# Designing a minibinder against a BLUF domain

A tyrosine on one of the target's helices offers a binder both an aromatic face and a hydrogen-bonding hydroxyl, with a lysine one turn away. The target is a BLUF domain-containing protein from Aquimarina pacifica. Every structure and outcome here was computed, and none was measured.

Target sequence: MRHIISYVSTASSNLTNSNIQELFSFVEKFNIESNITGILMYSDGNFFQILEGDKEKVLLLFEKIKKDPRHYNIIKMLDKQIEVPSFSTYGSSFITILSNNPYNQDLNMFLQKEKEKNAEHYQSTSYIVQKFLQIA

Starting binder: SELEELLEELEDLEKALERAETKLMKSLIAIDVAMAGYKIIKILGEPIKESKLDDPDDASYEEIREKLKEEKKIVRKAIKKEQ

A model of the two together, with the target as the first chain:
């Protein structure tokens, strides 16, 4: 059974950009090796993640994420069982999406590629990504 | 003010919910309601009760409406404190 969780959270104030880059490298490797797909983004003190994969793995991983002291104010945006994958791989983007950074081509290409694979379910995930980018 | 803008957003979402005829429309509204909740937490520092909207794609009209009522109540109370 395939499951998706998406959330937004506030990064702990003591995290440096170097700490966040190290976190992203680790999370990307771990999730790829665990067959968890999705995306992790950081912008202006906010984290955003979509986790997709085997239900037991996704639920257990989210429980660990909720206890991680590197963030707080965790709000779920999606938490449901799905039949068709929204994401074929895991991407991480330390997106300094300041409203003045027009060069998130890698994110746009990643999202466009995933959109073509599952247009119906992707509408909700794309909408959430767009909402995050608006507040970041 | 930031709180007054947020209250207006919540009222607009309430109107949108009344007109939502499809599961997709309700799911998008549920996502916006959850994001508004995040904004409330960031502005006020108050925890919001865990939402029954854990699955926006299956969220019922009643679940979305109850969460909107809760968020509006919190924001209205906060606006009064600033006055």
């Amino acid at each position: 059974m395939r499951h998706i969780i998406s959330y937004v959270s506030t990064a702990s104030s003591n995290l440096t950009n170097s700490n966040i880059q190290e976190l992203f490298s680790f999370v990307e490797k771990f999730n790829i090796e665990s067959n968890i797909t999705g995306i992790l983004m950081y912008s202006d003190g906010n984290f955003f993640q979509i986790l997709e994969g085997d239900k037991e793995k996704v639920l257990l991983l989210f429980e660990k994420i909720k206890k991680d002291p590197r963030h707080y104010n965790i709000i779920k945006m999606l938490d449901k069982q799905i039949e068709v994958p929204s994401f074929s791989t895991y991407g991480s983007s330390f997106i300094t999406i300041l409203s003045n950074n027009p060069y998130n081509q890698d994110l746009n290409m990643f999202l466009q590629k995933e959109k073509e694979k599952n247009a119906e379910h992707y509408q909700s995930t794309s909408y959430i990504v767009q909402k995050f980018l608006q507040i970041a | 003010s930031e709180l007054e803008e947020l209250l207006e957003e919540l009222e607009d979402l309430e109107k949108a919910l009344e007109r939502a005829e499809t599961k997709l429309m309700k799911s998008l509204i549920a996502i916006d309601v959850a994001m508004a909740g995040y904004k409330i937490i960031k502005i006020l520092g108050e925890p919001i009760k865990e939402s029954k909207l854990d699955d926006p794609d299956d969220a019922s009209y009643e679940e979305i409406r109850e969460k909107l009522k809760e968020e509006k109540k919190i924001v209205r109370k906060a606006i009064k404190k600033e006055q």

The 83-residue binder laid its second helix across the site. Its Leu28, Ile31 and Asp32 surrounded that tyrosine, the target's Tyr127, while its Tyr38 reached the target's sheet and a following loop met Met77, Asp79 and Lys80. Below, mutated positions belong to the binder and their contact partners to the target. Each mutant was built on, and compared with, the best design so far, called the template.

## 1. L24G, D32E, K42E

This mutant ranked far lower, with no reliable binding pose. Leu24 had touched Gln123, Asp32 had bonded to Tyr127 and Lys131, and Lys42 had hydrogen-bonded to Asn46. Helix-destabilizing glycine, a longer acid or a reversed charge could each have been responsible.

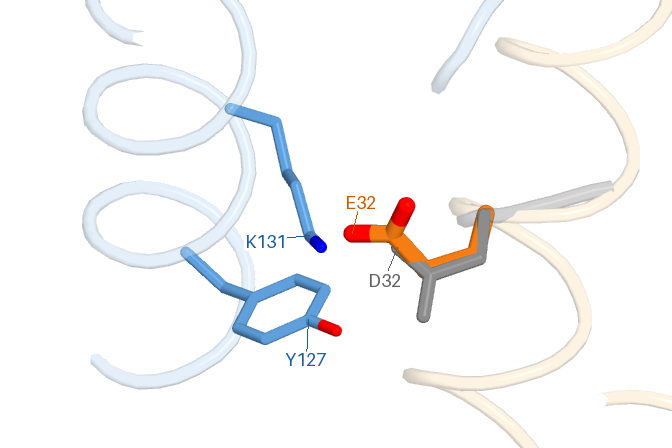
D32E on the template's pose beside Tyr127 and Lys131, with the old side chain gray, the new one orange and target residues blue. In every panel, a dashed line is a polar contact in that particular model; the discussion ignores those that don't recur across predictions.

## 2. A36N, E50Y, D58E

These mutations were predicted to tighten binding, and the mutant became the template. None of the three positions touched the target steadily before or after. The binder's Lys52 gained contact with Ile75, but the contacts leave the improvement largely unexplained.

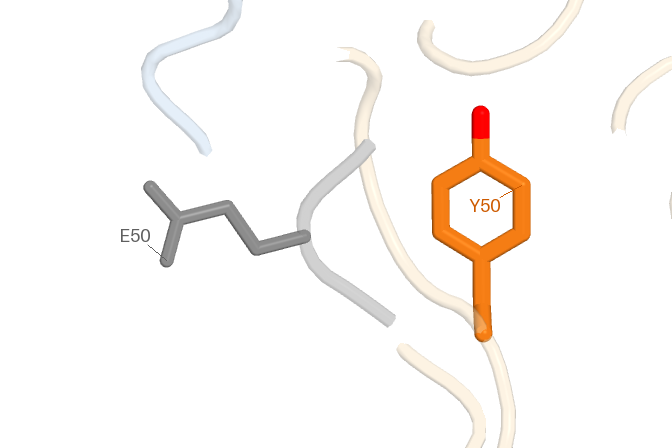
E50Y, with the old binder overlaid on the new pose and no target residue near enough to draw.

## 3. L28F, P56Q

The pair was computed to be strongly unfavorable, and the binder adopted a different pose. Phe28 reached Ile128 and Lys131 as well as Tyr127, whereas Gln56 lost proline's contacts with Lys76 and Met77. Removing the rigid proline may have loosened the loop.

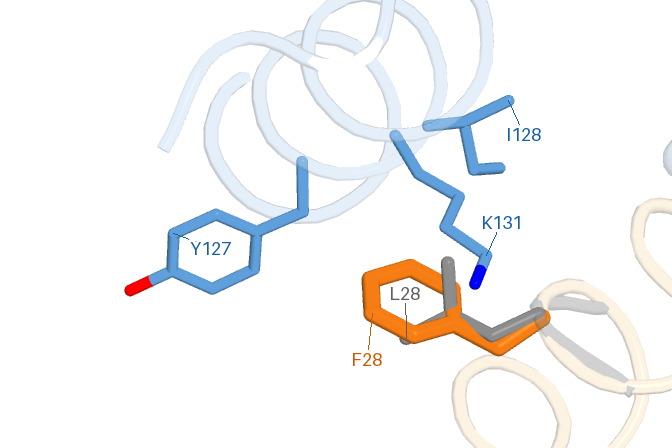
L28F near Tyr127, Ile128 and Lys131, with the old binder overlaid on the new pose.

## 4. A34E, Y38K, P56E

Predicted binding was weaker, in another pose. Tyr38 had lain among Val8, Ile75 and Ile135, hydrogen-bonding to Ser9, Thr10 and Asn46; lysine merely grazed Gln123. Glu34 and Glu56 also left the strand around Met77, a surface that probably suits uncharged partners.

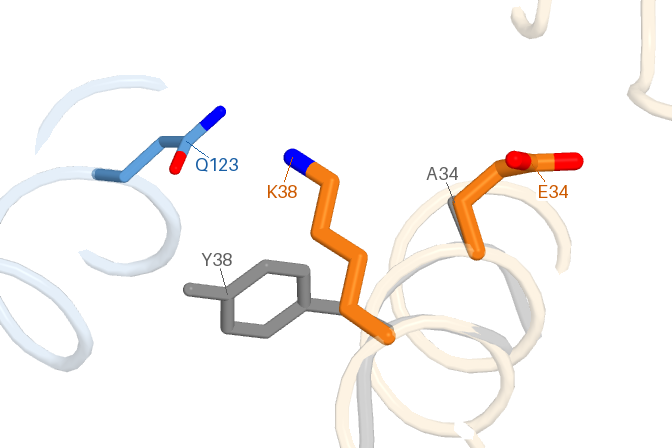
Y38K and A34E with Gln123, the old binder overlaid on the new pose.

## 5. D32Q, D54S, D55A

Removing these three acids ranked much lower and left no dependable pose. Glutamine could not reproduce Asp32's salt bridge to Lys131, a plausible cost. Asp54's backbone bond to Lys76 and Asp55's light touch on Asp79 may also have been disturbed.

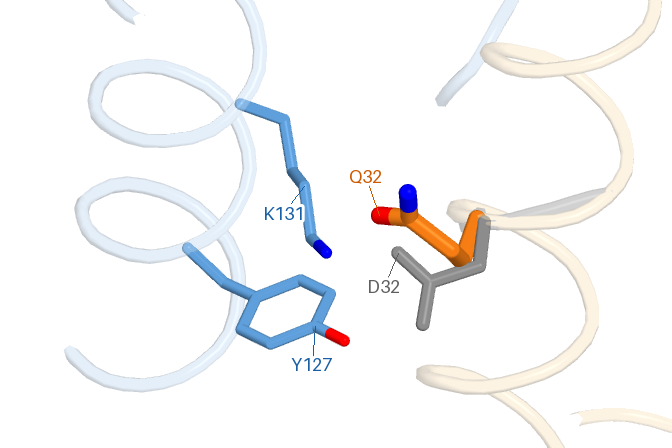
D32Q on the template's pose, beside Tyr127 and Lys131.

## 6. M35D, K39E

The mutant was predicted to bind more weakly, and it docked differently. Met35 had covered Met77, Lys131 and Ile135, while Asp35 hydrogen-bonded to Ser124 instead. Glu39 lost lysine's contact with Ile135. Carboxylates were probably a poor match for this largely nonpolar patch.

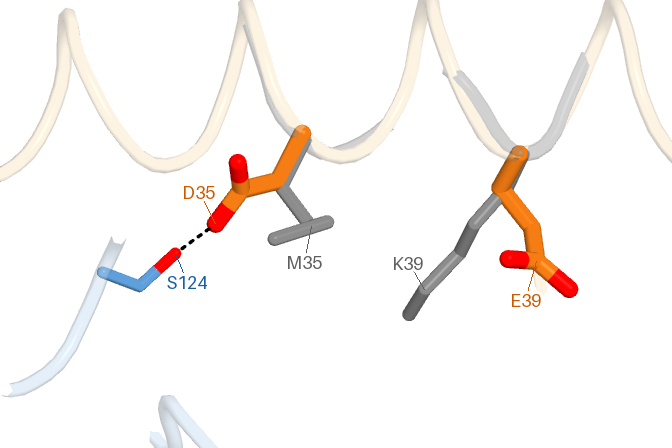
M35D and K39E with Ser124, the old binder overlaid on the new pose.

## 7. G37A, K39L

The ranking was essentially unchanged, so the template stayed. Leu39 touched Ile135 as lysine had, suggesting that a hydrocarbon stretch sufficed, and Ala37 lost glycine's faint contact with Ile75. Elsewhere, gains such as the binder's Met35 reaching Phe132 came with losses such as its Pro56 leaving Met77.

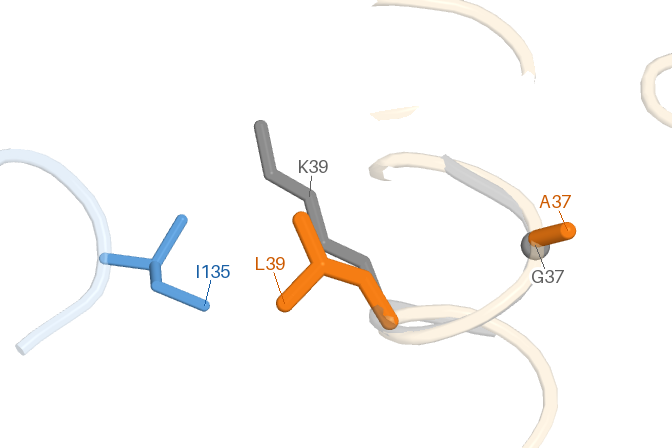
K39L and G37A, shown with Ile135.

## 8. L24W, I31L, D54G

This combination was computed to be highly unfavorable, and no pose could be trusted. Tryptophan added bulk beside Gln123, leucine reshaped the side chain lying against Tyr127 and Ile128, and glycine made the backbone bonded to Lys76 more flexible. Their effects could not be separated.

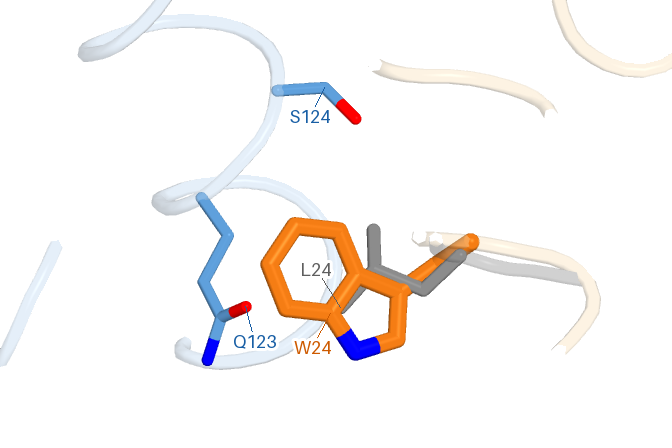
L24W on the template's pose, near Gln123 and Ser124.

## 9. L28F, K52T

The mutant ranked higher and became the template. Phe28 kept leucine's contact with Tyr127, perhaps benefiting from a ring-to-ring fit. Thr52 still touched Ile75, though lysine's hydrogen bond to the Ile74 backbone was gone. Since L28F also appeared in mutant 3, P56Q became the likelier culprit there.

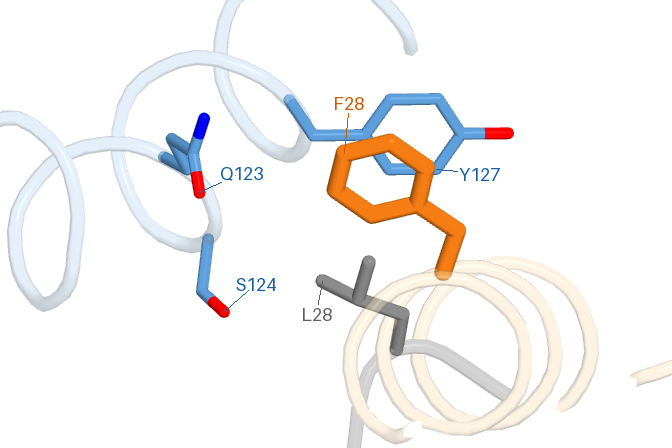
L28F beside Gln123, Ser124 and Tyr127.

## 10. A20D, I41S, D55N

Together these were predicted to weaken binding. Asn55 gave up aspartate's salt bridge to Lys80 and rested against Asp79. Ser41 exchanged isoleucine's contacts with Asn73 and Ile75 for a hydrogen bond to Asn73, and position 20 stayed off the interface.

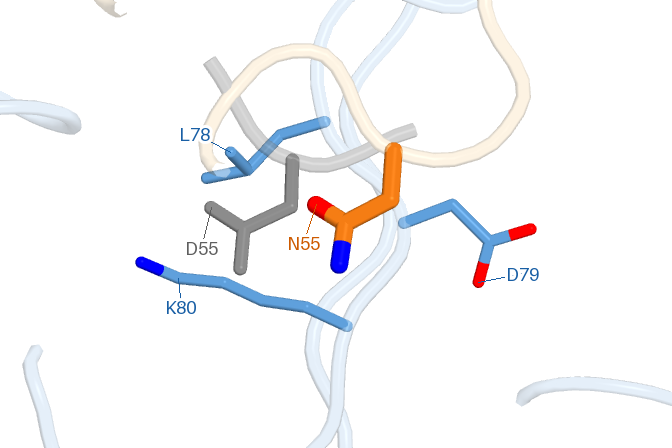
D55N near Leu78, Asp79 and Lys80.

## 11. L24K, I41S, S60T

This mutant was predicted to bind more tightly and became the template. Lys24 added a hydrogen bond to its contact with Gln123, Ser41 bonded to Asn73 through its backbone, and position 60 remained out of contact. The binder's Ser27 also gained a bond to Ser124, and its Glu46 and Pro47 engaged Asn73.

Both ends of the helix thus found polar partners. With I41S tolerated here, the lost salt bridge looked a likelier explanation for mutant 10.

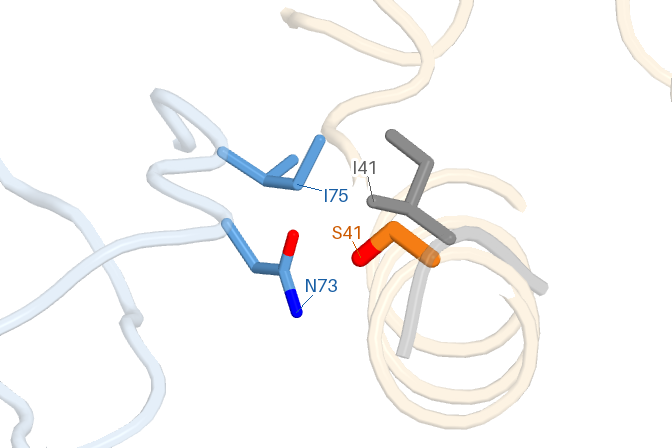
I41S beside Asn73 and Ile75.

## 12. A34D, S41M, D57Q

The ranking fell steeply and the pose shifted. Asp34 lost alanine's contact with Met77, Met41 touched Asn73 without the backbone bond, and Gln57 lost aspartate's links to Lys80 and Ser124. The binder's Ser27, Glu46 and Pro47 also lost their recently gained interactions.

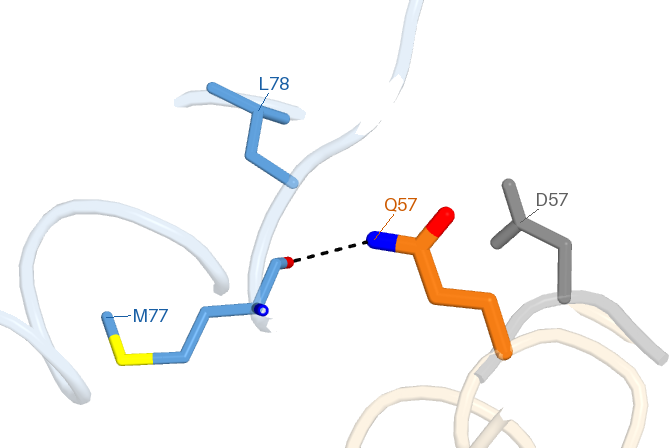
D57Q with Met77 and Leu78, the old binder overlaid on the new pose.

## 13. D32E, K42H, P47L

These mutations were computed to be very unfavorable, yielding no credible pose. Lys42 had met Thr10 and Asn46, and Pro47 had rested on Asn73. As in mutant 1, glutamate may have been too long to bridge Tyr127 and Lys131, but position 42 changed both times too.

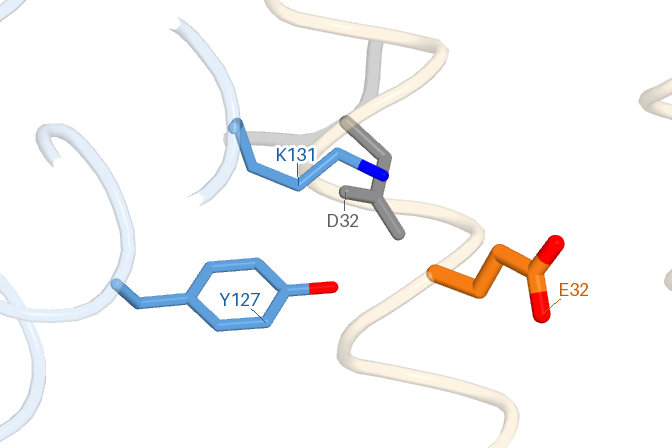
D32E on the template's pose, next to Tyr127 and Lys131.

## 14. S27Q, I31T, E46P

The mutant ranked far below the template, and its placement was uncertain. Threonine offered less nonpolar surface than Ile31 had to Tyr127 and Ile128, and glutamine may have overshot Ser124. Proline, lacking an amide hydrogen, could have disrupted Glu46's backbone bond to Asn73.

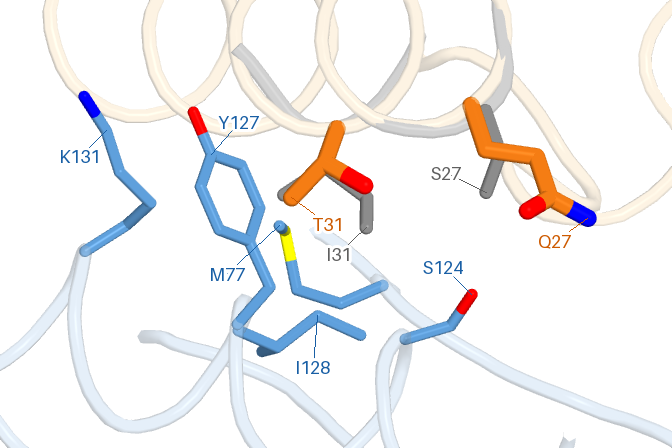
I31T and S27Q on the template's pose, with Met77, Ser124, Tyr127, Ile128 and Lys131.

## 15. E46Q, L53F

Predicted binding was much weaker. Leu53 had touched Met77 and paired its backbone with those of Lys76 and Leu78, like an extra strand. Phe53 only brushed these residues, perhaps because its bulk held the backbones apart. Gln46 lost the backbone bond to Asn73, and the binder's Pro47 lost contact there too.

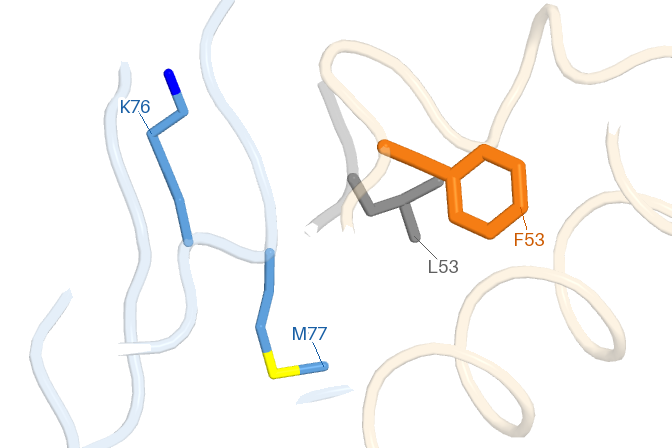
L53F beside Lys76 and Met77.

## 16. F28H, I48L, D57T

This set ranked much lower. His28 kept Tyr127 but lost Gln123, and Leu48 lost a marginal contact with Ile75. Thr57 touched Leu78 in place of aspartate's bonds to Lys80 and Ser124, so the loop no longer linked the target's strand and helix through this residue, which may have been costly.

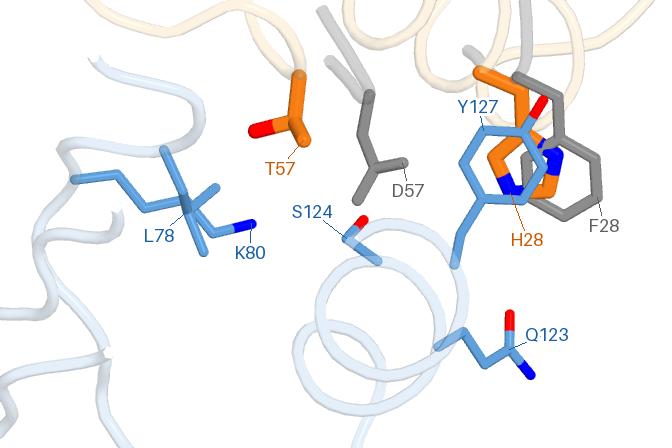
D57T and F28H with Leu78, Lys80, Gln123, Ser124 and Tyr127.

## 17. Y38I, G45N, D54N

The mutant was predicted to bind far more weakly. Ile38 retained Val8, Ile75 and Ile135 but none of tyrosine's hydrogen bonds, suggesting that nonpolar contact alone was insufficient. Asn54 avoided a like-charge approach to Asp79 but traded the Lys76 salt bridge for a hydrogen bond. Asn45 grazed Tyr72 where glycine had grazed Asn73, and the binder's Ser41 and Glu46 lost their backbone bonds to Asn73.

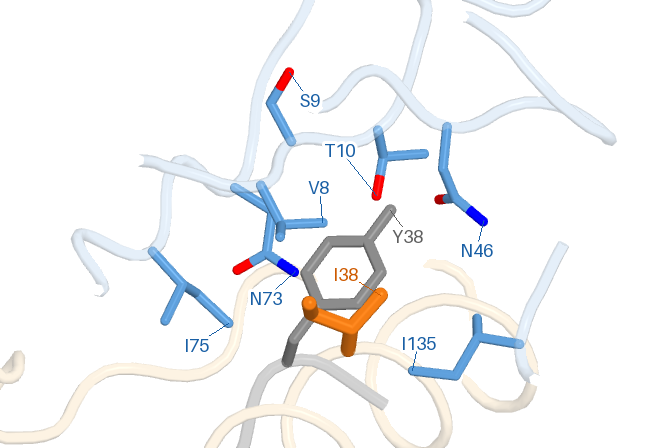
Y38I among Val8, Ser9, Thr10, Asn46, Asn73, Ile75 and Ile135.

## 18. F28L, D32Y, I48M

The change was computed to be strongly unfavorable, with a different pose. Tyr32 left Tyr127 and Lys131 for Ile75, Leu28 moved to Val8, Ile128 and Phe132, and Met48 made no steady contact. Earlier templates had carried Leu28, making the loss of Asp32 the stronger suspect.

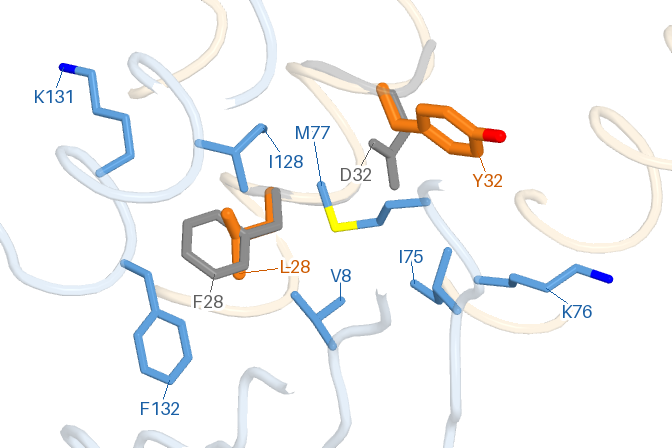
F28L and D32Y with Val8, Ile75, Lys76, Met77, Ile128, Lys131 and Phe132, the old binder overlaid on the new pose.

## 19. S27E, I31N, S41T

This mutant ranked far lower and had no well-defined pose. Asparagine put a polar group where Ile31 had met Tyr127 and Ile128, probably a poor fit. Both serines, previously bonded to Ser124 and Asn73, were also enlarged, so the cause remained uncertain.

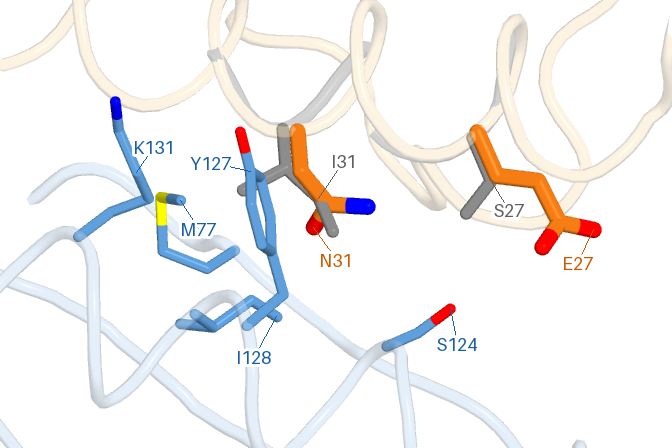
I31N and S27E on the template's pose, with Met77, Ser124, Tyr127, Ile128 and Lys131.

## What the predictions favor

Mutant 11 was the best design overall. It ranked far above the start, had a confidently predicted interface, and carried L24K, L28F, A36N, I41S, E50Y, K52T, D58E and S60T.

Final binder: SELEELLEELEDLEKALERAETKKMKSFIAIDVAMNGYKISKILGEPIKYSTLDDPDEATYEEIREKLKEEKKIVRKAIKKEQ

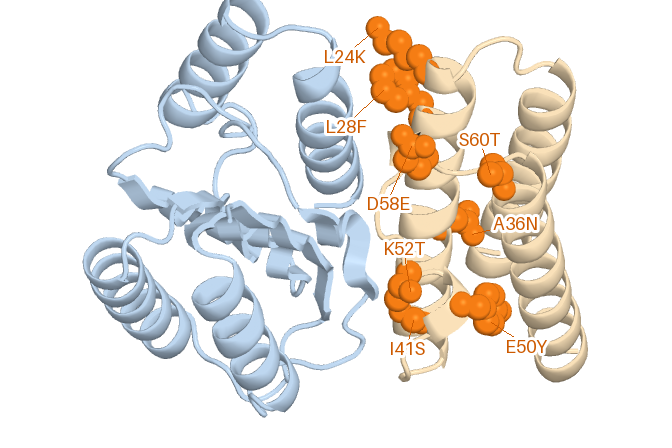
The final complex, with the target pale blue, the binder pale orange and side chains that differ from the start as orange spheres.

Because mutations always came in groups, preferences at single positions are inferences. On the binder's helix, the predictions favored nonpolar Phe28 and Ile31 against the target's Tyr127, with a short acid, Asp32, bonding to both Tyr127 and Lys131. They favored small Ala34 against Met77, flexible, nonpolar Met35 near Phe132 and Ile135, and Tyr38 for combining nonpolar contact with hydrogen bonds to Ser9, Thr10 and Asn46. Polar Lys24, Ser27, Ser41 and Lys42 suited the rim.

In the binder's loop, the predictions favored Leu53 pairing with the target's strand, proline at 56, and aspartates at 54, 55 and 57 facing Lys76 and Lys80. They argued against polar residues at 31, acids at 34 and 35, replacing Asp32 or Tyr38, adding bulk at 53, and neutralizing those loop aspartates.